Mutating an antibody Fv against a bacterial YlxP-like protein

The target was a bacterial YlxP-like protein: MILAQAIIHLELPEVHTLKGRRSVINSLKDRLKAFNISVLDISGSYAKEADIALAWLAHDARQSAQIRQSVERVLERHFGEYLWDLEFEEL

The starting Fv, numbered sequentially along each chain, was: VH: EVQLVQSGAEVKKPGASVKVSCKASGYTFTDRNMHWVRQAPGQGLEWIGYISPRAGRATYRRKFQGRVTMTADTSTSTVYMELSSLRSEDTAVYYCARIALLAAAFAYWGQGTLVTVSS VL: DVQVTQSPSSLSASVGDRVTITCRSSQSHQDEYGNDYLSWYLHKPGKAPQLLIYEVSNRLSGVPDRFSGSGSGTDFTLTISSLQPEDFATYYCQQFGDSQYTFGQGTKVEIK

In silico complex, binder last:
């Protein structure tokens, strides 16, 4: 059994308000709904940047890698207009 | 066990460049960003920026924008920090460091690399 | 840019003393659930910095319980309840927010 954790870092240069950032974060949360992932917004006060914490359970490292690839695919296909990065750690 | 091993001390003249390396082991290199922090003699810690080995993309503190370049070589699990147009105030111990992910804090540090800039 | 200021810049104390160091940020980086990502480090000459406390009050494994952290928003405190000989060092707070890592200027704790 694997407990995995990740952080998505987003740069949102066209976003000027916290309301606008919340809209982008809610869109990301909605697209991750189909996966068994806990999602927490940990962003600070600067509207042009977002940090989103993720956690999930997997039976093994292969399943954890598949979940991670699904997150990356969401970012690539639907958030490609933003600069994004992903950090990942298994426990 | 996470280990960060840095290149040796450097002596440089003003106006030159220095390139410090940090070889990582004990984790998947492309999964985690690598940060650089320095401490000049008699001064506090100063965050310089980080590189994502996955994206090959770096973020720099504004003070260093235009003078610092960070790169990563995934084949050797090594990050590099190059600081150009060196001044005497760039004399410092340079550390690579990695965060503990959800702590947002530097739990893993390299041994430090002394860079001395003297005329 | 966020500014992080520690108080005092230095202090002199004796073994057994209670020591309090404060850290103030120019703006809050609390997340929507009220979490603050503020850390404390111990630093001795010739050594790499050592993480003591993360997320305000969580001691890293192996850190003695005489170290405690508290605070919220823009004001944070490190307390050493009974200073030991190995605790004479420089202490840094560090705030994470907006993908930035900002250290305080440091507090040097010296033997009286």
């Amino acid at each position: 059994m694997i407990l995995a954790q990740a952080i998505i870092h987003l740069e949102l240069p066209e976003v000027h308000t916290l309301k606008g950032r919340r809209s982008v974060i809610n869109s990301l949360k909605d697209r991750l709904k189909a996966f068994n992932i806990s999602v927490l917004d940990i962003s600070g006060s600067y509207a042009k940047e977002a940090d989103i914490a993720l956690a999930w359970l997997a039976h093994d490292a292969r399943q954890s890698a598949q979940i991670r690839q699904s997150v990356e695919r969401v970012l690539e296909r639907h958030f490609g207009e933003y600069l994004w990065d992903l950090e990942f750690e298994e426990l | 066990e996470v280990q960060l091993v840095q290149s040796g001390a450097e002596v440089k003249k003003p106006g030159a460049s220095v390139k410090v390396s940090c070889k990582a082991s004990g984790y998947t290199f492309t999964d985690r960003n690598m940060h650089w922090v320095r401490q000049a003699p008699g001064q506090g810690l100063e965050w310089i920026g980080y590189i994502s080995p996955r994206a090959g993309r770096a973020t720099y503190r504004r003070k260093f924008q235009g003078r610092v370049t960070m790169t990563a070589d995934t084949s050797t699990s090594t990050v590099y920090m190059e600081l150009s147009s060196l001044r005497s105030e760039d004399t410092a111990v340079y550390y690579c460091a990695r965060i503990a992910l959800l702590a947002a804090a530097f739990a893993y540090w390299g041994q430090g690399t002394l860079v001395t800039v003297s005329s | 840019d966020v500014q992080v200021t520690q108080s005092p810049s230095s202090l002199s104390a004796s073994v057994g003393d209670r020591v309090t160091i404060t850290c103030r940020s120019s703006q809050s980086h609390q997340d929507e659930y009220g979490n603050d990502y503020l850390s404390w480090y111990l630093h001795k000459p010739g050594k790499a910095p050592q993480l003591l406390i993360y997320e305000v009050s969580n001691r890293l494994s192996g850190v003695p319980d005489r170290f405690s952290g508290s605070g919220s928003g823009t004001d944070f405190t490190l307390t050493i309840s009974s200073l030991q000989p190995e605790d004479f060092a420089t202490y840094y707070c560090q705030q994470f927010g907006d993908s930035q890592y900002t250290f305080g200027q440091g507090t040097k704790v010296e033997i009286k």

All structures and binding effects described here were predicted by computation, and none was measured.

In trial 1, the binder bearing light G97S was predicted to engage the target more tightly than the starting design. This CDR-L3 glycine had no stable contact, and the serine only grazed target G44. Elsewhere, heavy N33 gained a hydrogen bond to target E87. Serine may have helped by restricting a flexible loop, since its own contact explained little. The variant became the incumbent, the best design so far and the base for further mutations.

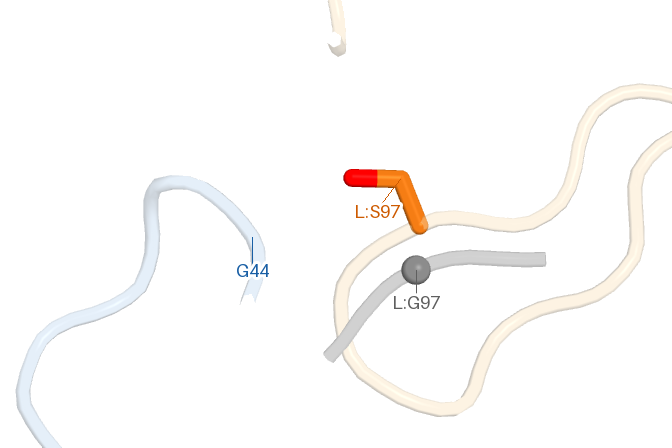
Light G97S near target G44, with the old residue in gray, the new side chain in orange and the target in blue. The close-ups each come from a single predicted structure, whose polar contacts are dashed; only those that persist from model to model count as bonds in the text.

In trial 2, the predicted outcome of heavy S52T with heavy Y108R was a loss of binding. In CDR-H2, the serine had hydrogen-bonded to target D85, whereas threonine merely rested against it, and heavy R54 lost its salt bridge to target D85 and its packing on W84. Heavy position 108, in CDR-H3, made no lasting contact in either form, so threonine's extra methyl group was the likelier cause. Neither mutation was kept.

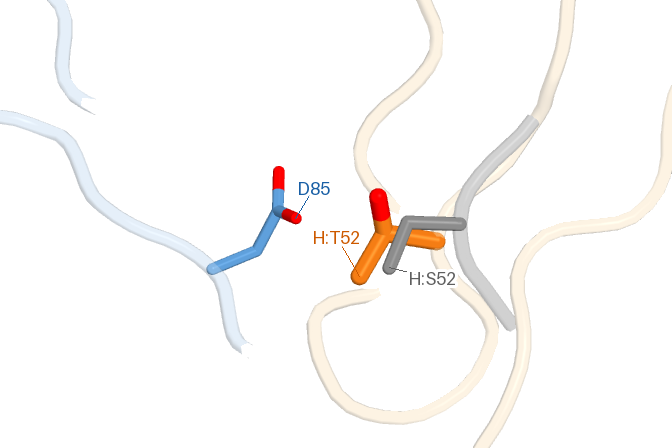
Heavy S52T beside target D85.

When heavy N33S and light D98E were applied in trial 3, predicted binding fell sharply. Heavy N33, in CDR-H1, had held target E87 through backbone and side-chain hydrogen bonds, while light D98, in CDR-L3, had bonded to the backbone of target S45 and Y46. Changing side-chain length could have disrupted either arrangement, but the variant could not be placed reliably on the target. The incumbent stood.

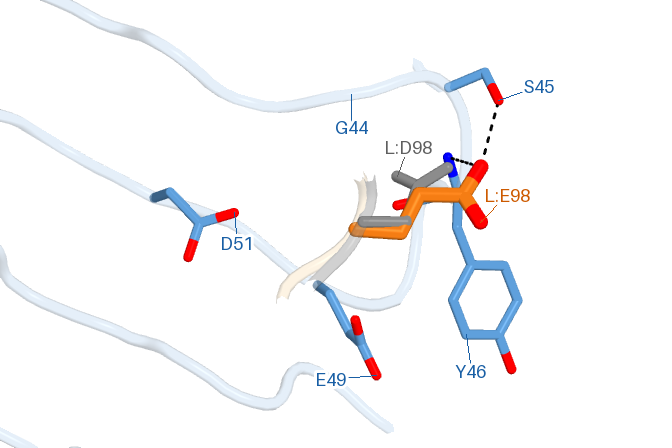
Light D98E with target G44, S45, Y46, E49 and D51.

Trial 4 looked at light D36N with light F96R, and the prediction was enhanced binding. The CDR-L3 phenylalanine had only brushed target D51, whereas arginine formed a salt bridge with it. Light S99 gained a backbone hydrogen bond to target E49, and light D98 lost its bond to target S45. Light position 36, in CDR-L1, had no stable contact before or after. The new charge pair was thus the plausible cause, though removing an acid may also have helped. Both mutations were carried forward.

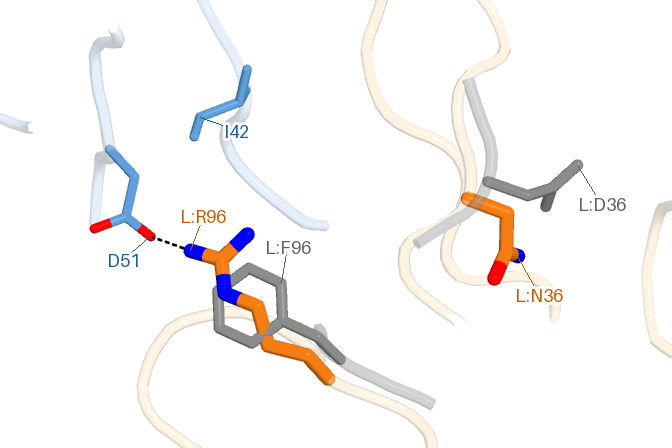
Light F96R and light D36N with target I42 and D51.

In trial 5, the heavy D31K variant showed greatly reduced predicted binding. This CDR-H1 aspartate had formed a salt bridge with target R68 and lain against target F88, bonding to it backbone to backbone. Lysine presumably turned the attraction to that arginine into repulsion, although no trustworthy pose was available to confirm it. The aspartate stayed.

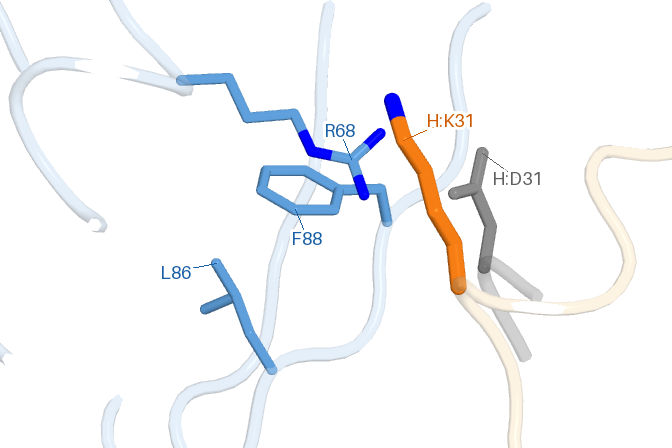
Heavy D31K, laid onto the earlier design's pose, with target R68, L86 and F88.

In trial 6, the binder bearing heavy N33R and heavy R57Y was predicted to engage less tightly than the incumbent. Heavy R33 reached target H9 and formed a salt bridge with D85, but gave up the side-chain hydrogen bond to target E87. In CDR-H2, heavy Y57 lay against target L83 and D85 without the former bond to the W84 backbone. New contacts, here and elsewhere, apparently did not repay those losses, and the pair was dropped.

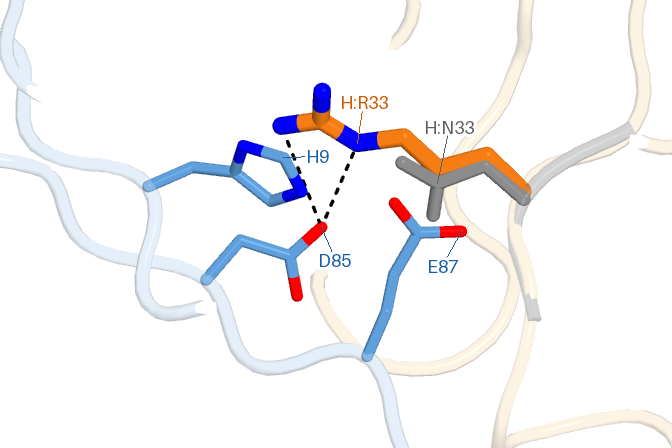
Heavy N33R with target H9, D85 and E87.

In trial 7, the computed outcome of heavy R54Y with heavy A104R was an improvement in binding. In CDR-H2, tyrosine surrendered the salt bridge to target D85, but hydrogen-bonded to the helix residue E72 and packed against W84 and L86. In CDR-H3, arginine reached where alanine had not, lying on target I42 and joining light R96 in pairing with target D51. Heavy R98 lost its salt bridge to target E89. Both new side chains combined packing with a polar contact, and neither could be credited alone. This variant became the incumbent.

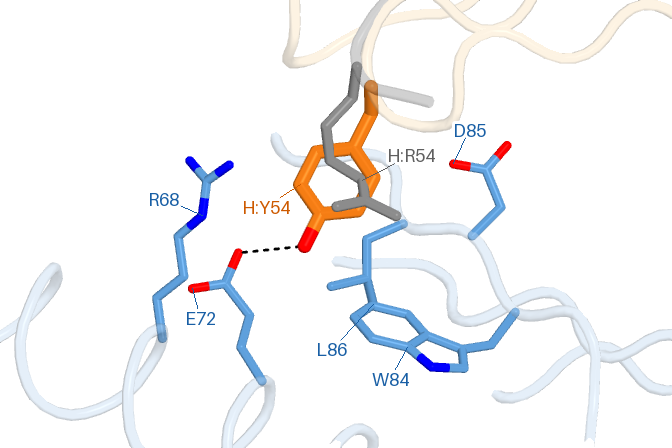
Heavy R54Y with target R68, E72, W84, D85 and L86.

When light Y33D was applied in trial 8, predicted binding stayed about level. The CDR-L1 tyrosine had no persistent contact in the incumbent, and aspartate only skimmed target L40 and D41, suggesting a position at the rim of the interface. The mutation was not kept.

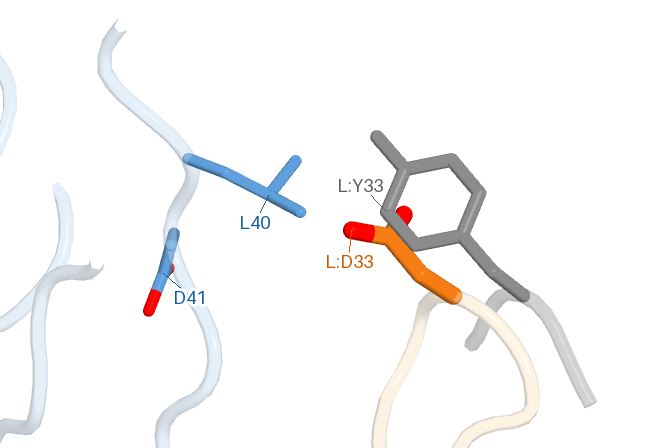
Light Y33D near target L40 and D41.

Trial 9 examined heavy Y54S with heavy R104L, and the prediction was reduced binding. Serine was too short to replace the ring, losing target E72 and W84 and scarcely reaching L86. Leucine found target I7 in place of I42 but could not pair with D51. Either loss could have accounted for the decline, and the incumbent remained.

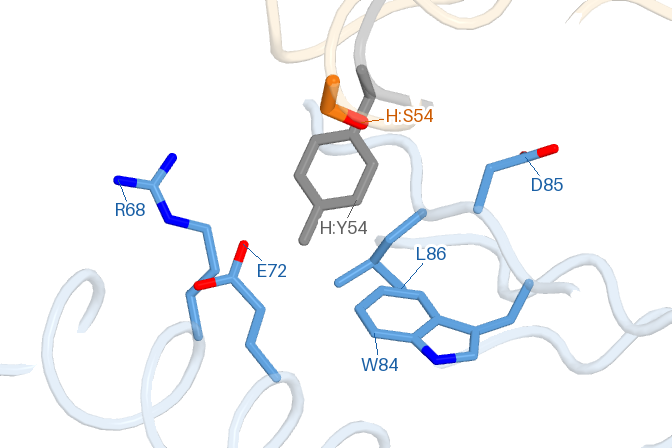
Heavy Y54S with target R68, E72, W84, D85 and L86.

In trial 10, the light E32D variant showed essentially unchanged predicted binding. The CDR-L1 glutamate had formed a salt bridge with target R22, which the shorter aspartate did not maintain. That bridge seemed to be worth little, as is common for charge pairs exposed to water. Glutamate was retained.

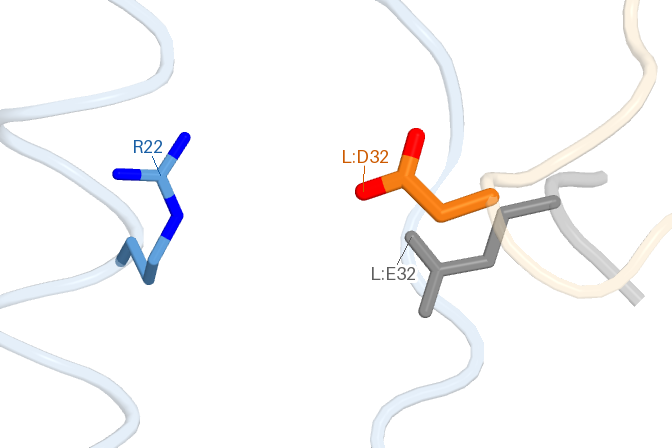
Light E32D with target R22.

In trial 11, the binder bearing heavy S52R was predicted to engage far less tightly than the incumbent. Arginine replaced the hydrogen bond to target D85 with a salt bridge, but nearby heavy Y54 lost its hold on target E72, W84 and L86. As with threonine earlier, a larger residue here came with lost contacts at heavy position 54, suggesting crowding that a favorable charge could not offset. Serine stayed.

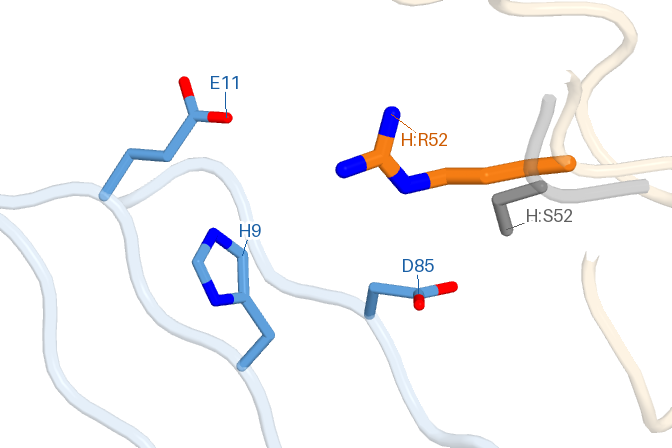
Heavy S52R with target H9, E11 and D85.

In trial 12, the modelled outcome of heavy Y54L with light S99H was a large loss of binding. Leucine still touched target L86 but lost W84 and had no hydroxyl for E72. In CDR-L3, histidine exchanged serine's hydrogen bond to target E49 for bonds to H9 and D51. The missing tyrosine offered a ready explanation, though a cost from histidine could not be excluded. Both were discarded.

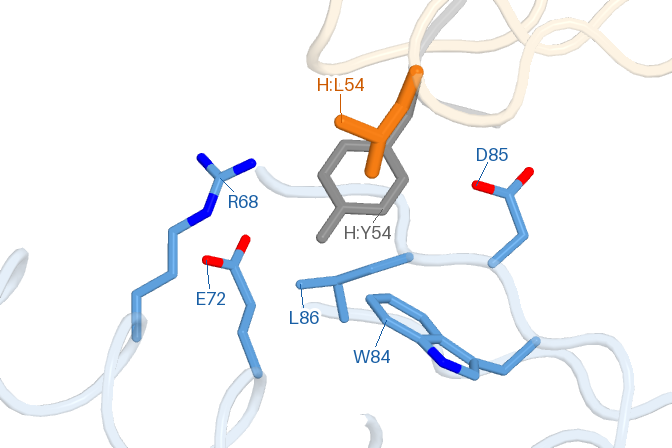
Heavy Y54L with target R68, E72, W84, D85 and L86.

When light Y37I was applied in trial 13, computed binding stayed roughly flat. The CDR-L1 tyrosine had just reached target I42, whereas isoleucine settled against G44 and the binder shifted on the target. Heavy N33 gained a hydrogen bond to target D85, while light S99 lost its bond to target E49. These and other exchanges appeared to cancel, and the incumbent was kept.

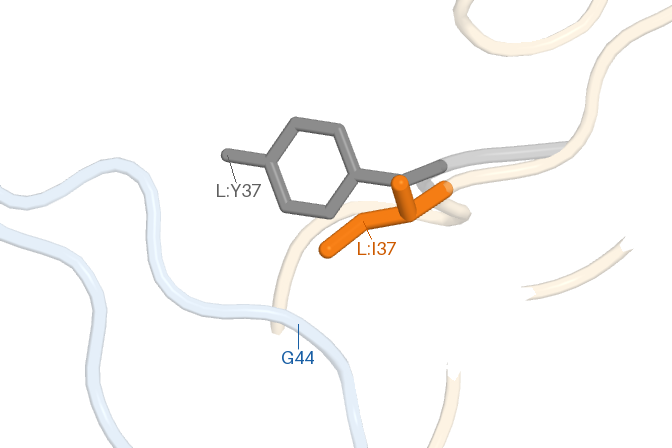
Light Y37I near target G44, with the old binder laid onto the new pose.

Trial 14 looked at light S99R, and the prediction was no appreciable effect on binding. In place of serine's hydrogen bond to target E49, arginine formed salt bridges with E49 and D51 and bonded to the backbone of L10 and A50. The richer contacts did not explain the flat result. Perhaps ordering and desolvating a long side chain consumed the gain. It was not adopted.

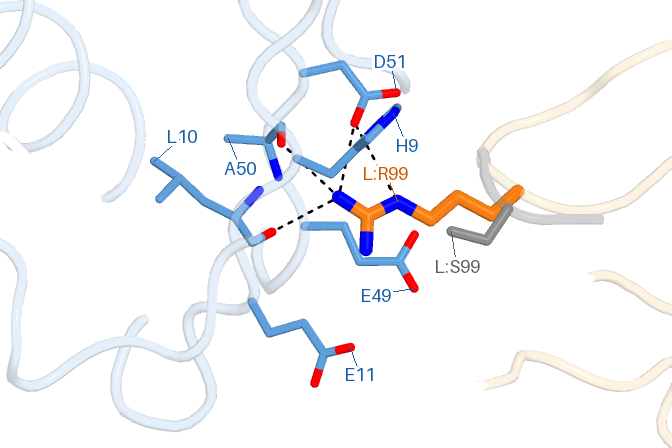
Light S99R with target H9, L10, E11, E49, A50 and D51.

In trial 15, the heavy R32K variant showed about the same predicted binding as the incumbent. The CDR-H1 arginine had paired with target E87 and E89. Lysine kept the bridge to E89 and added a hydrogen bond to the target F88 backbone, apparently an even trade. Arginine remained.

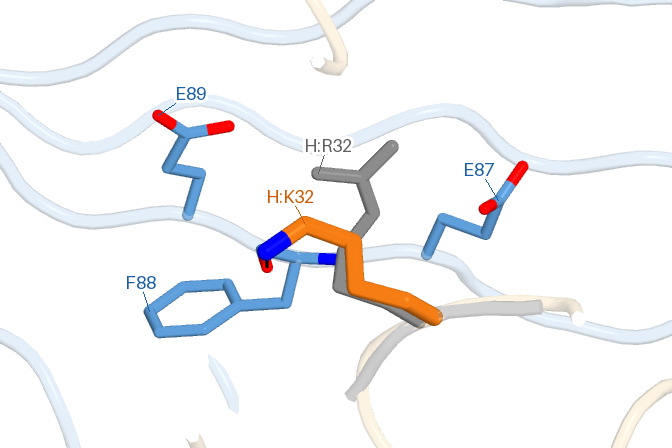
Heavy R32K with target E87, F88 and E89.

In trial 16, the binder bearing heavy Y54E and light S99G was predicted to engage much less tightly than the incumbent. Glutamate formed a salt bridge with target R68, but sat close to the like charge of E72 and lost the packing on W84 and L86. Glycine still bonded to target E49 through the backbone, which made the heavy-chain mutation the stronger suspect without isolating it. Neither was kept.

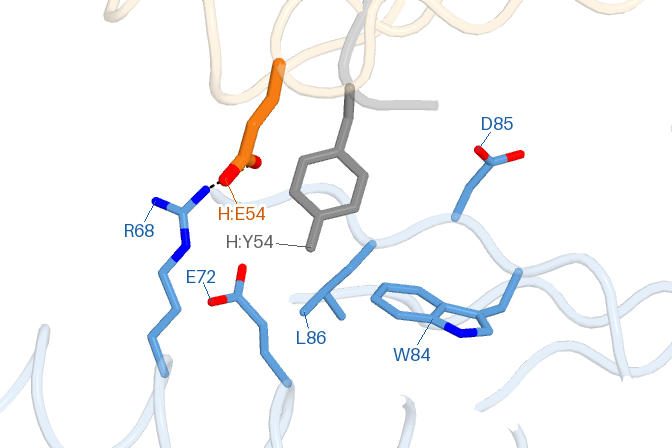
Heavy Y54E with target R68, E72, W84, D85 and L86.

In trial 17, the predicted outcome of heavy R32N with light D98L was little change in binding. Asparagine bonded to the target F88 backbone but lost the bridges to E87 and E89, while heavy R98 regained its pairing with target E89, possibly compensating. Leucine removed an acid from beside target E49 and traded contact with Y46 for S43, E49 and D51. The incumbent stood.

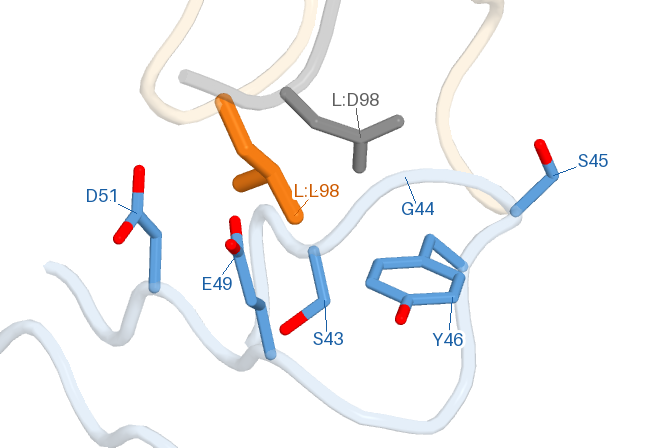
Light D98L with target S43, G44, S45, Y46, E49 and D51.

When heavy L102K and light Y37L were applied in trial 18, predicted binding went down. The CDR-H3 leucine had rested on target Q5, which lysine hardly reached, and neighboring heavy L101 lost contact with target A6. Light L37 made no stable contact. Since isoleucine had been tolerated there, looser CDR-H3 packing was the more likely cause. The pair was dropped.

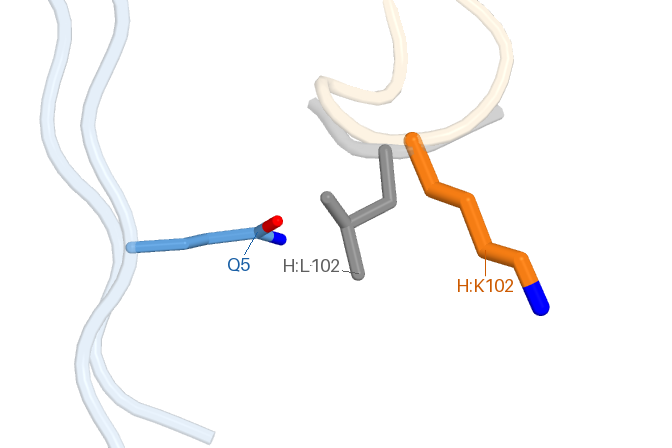
Heavy L102K beside target Q5.

The best design overall came from trial 7 and was predicted to bind far better than the start. It carried heavy R54Y and A104R with light D36N, F96R and G97S: VH: EVQLVQSGAEVKKPGASVKVSCKASGYTFTDRNMHWVRQAPGQGLEWIGYISPYAGRATYRRKFQGRVTMTADTSTSTVYMELSSLRSEDTAVYYCARIALLARAFAYWGQGTLVTVSS VL: DVQVTQSPSSLSASVGDRVTITCRSSQSHQDEYGNNYLSWYLHKPGKAPQLLIYEVSNRLSGVPDRFSGSGSGTDFTLTISSLQPEDFATYYCQQRSDSQYTFGQGTKVEIK

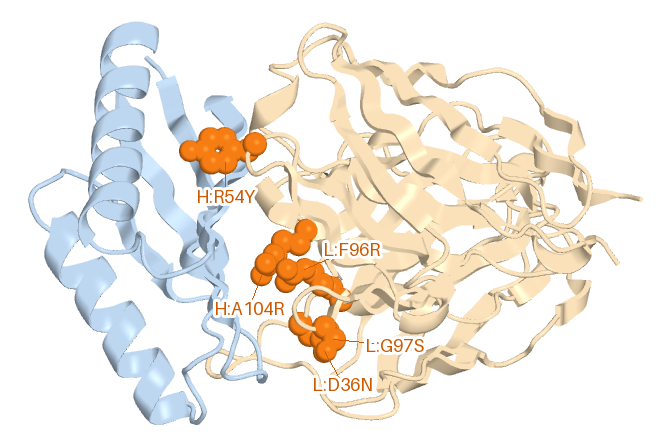
The final complex, with the target in pale blue, the binder in pale orange and the side chains that differ from the start as orange spheres.

The predictions favored a heavy chain fitted closely to the target strand from L83 to E89. That meant an acid at heavy 31 for target R68, asparagine at heavy 33 for target E87, a small hydroxyl at heavy 52 for target D85, and arginine at heavy 57 for the target W84 backbone. Heavy 54 appeared best served by tyrosine, with its ring on target W84 and L86 and a hydrogen bond to E72. Leucines at heavy 101 and 102 supplied packing, arginines at heavy 104 and light 96 met target D51, and serine was preferred to glycine at light 97. Of these preferences, only those at heavy 31, heavy 52 and light 97 were tested by single mutations.

Heavy 32 and light 32, 33, 37, 98 and 99 each tolerated at least one substitution without predicted gain. The predictions argued against a positive charge at heavy 31 and added bulk at heavy 52 and, less directly, against replacing heavy N33, Y54 or L102. A new salt bridge was favored only where the existing fit of the heavy-chain loops largely survived.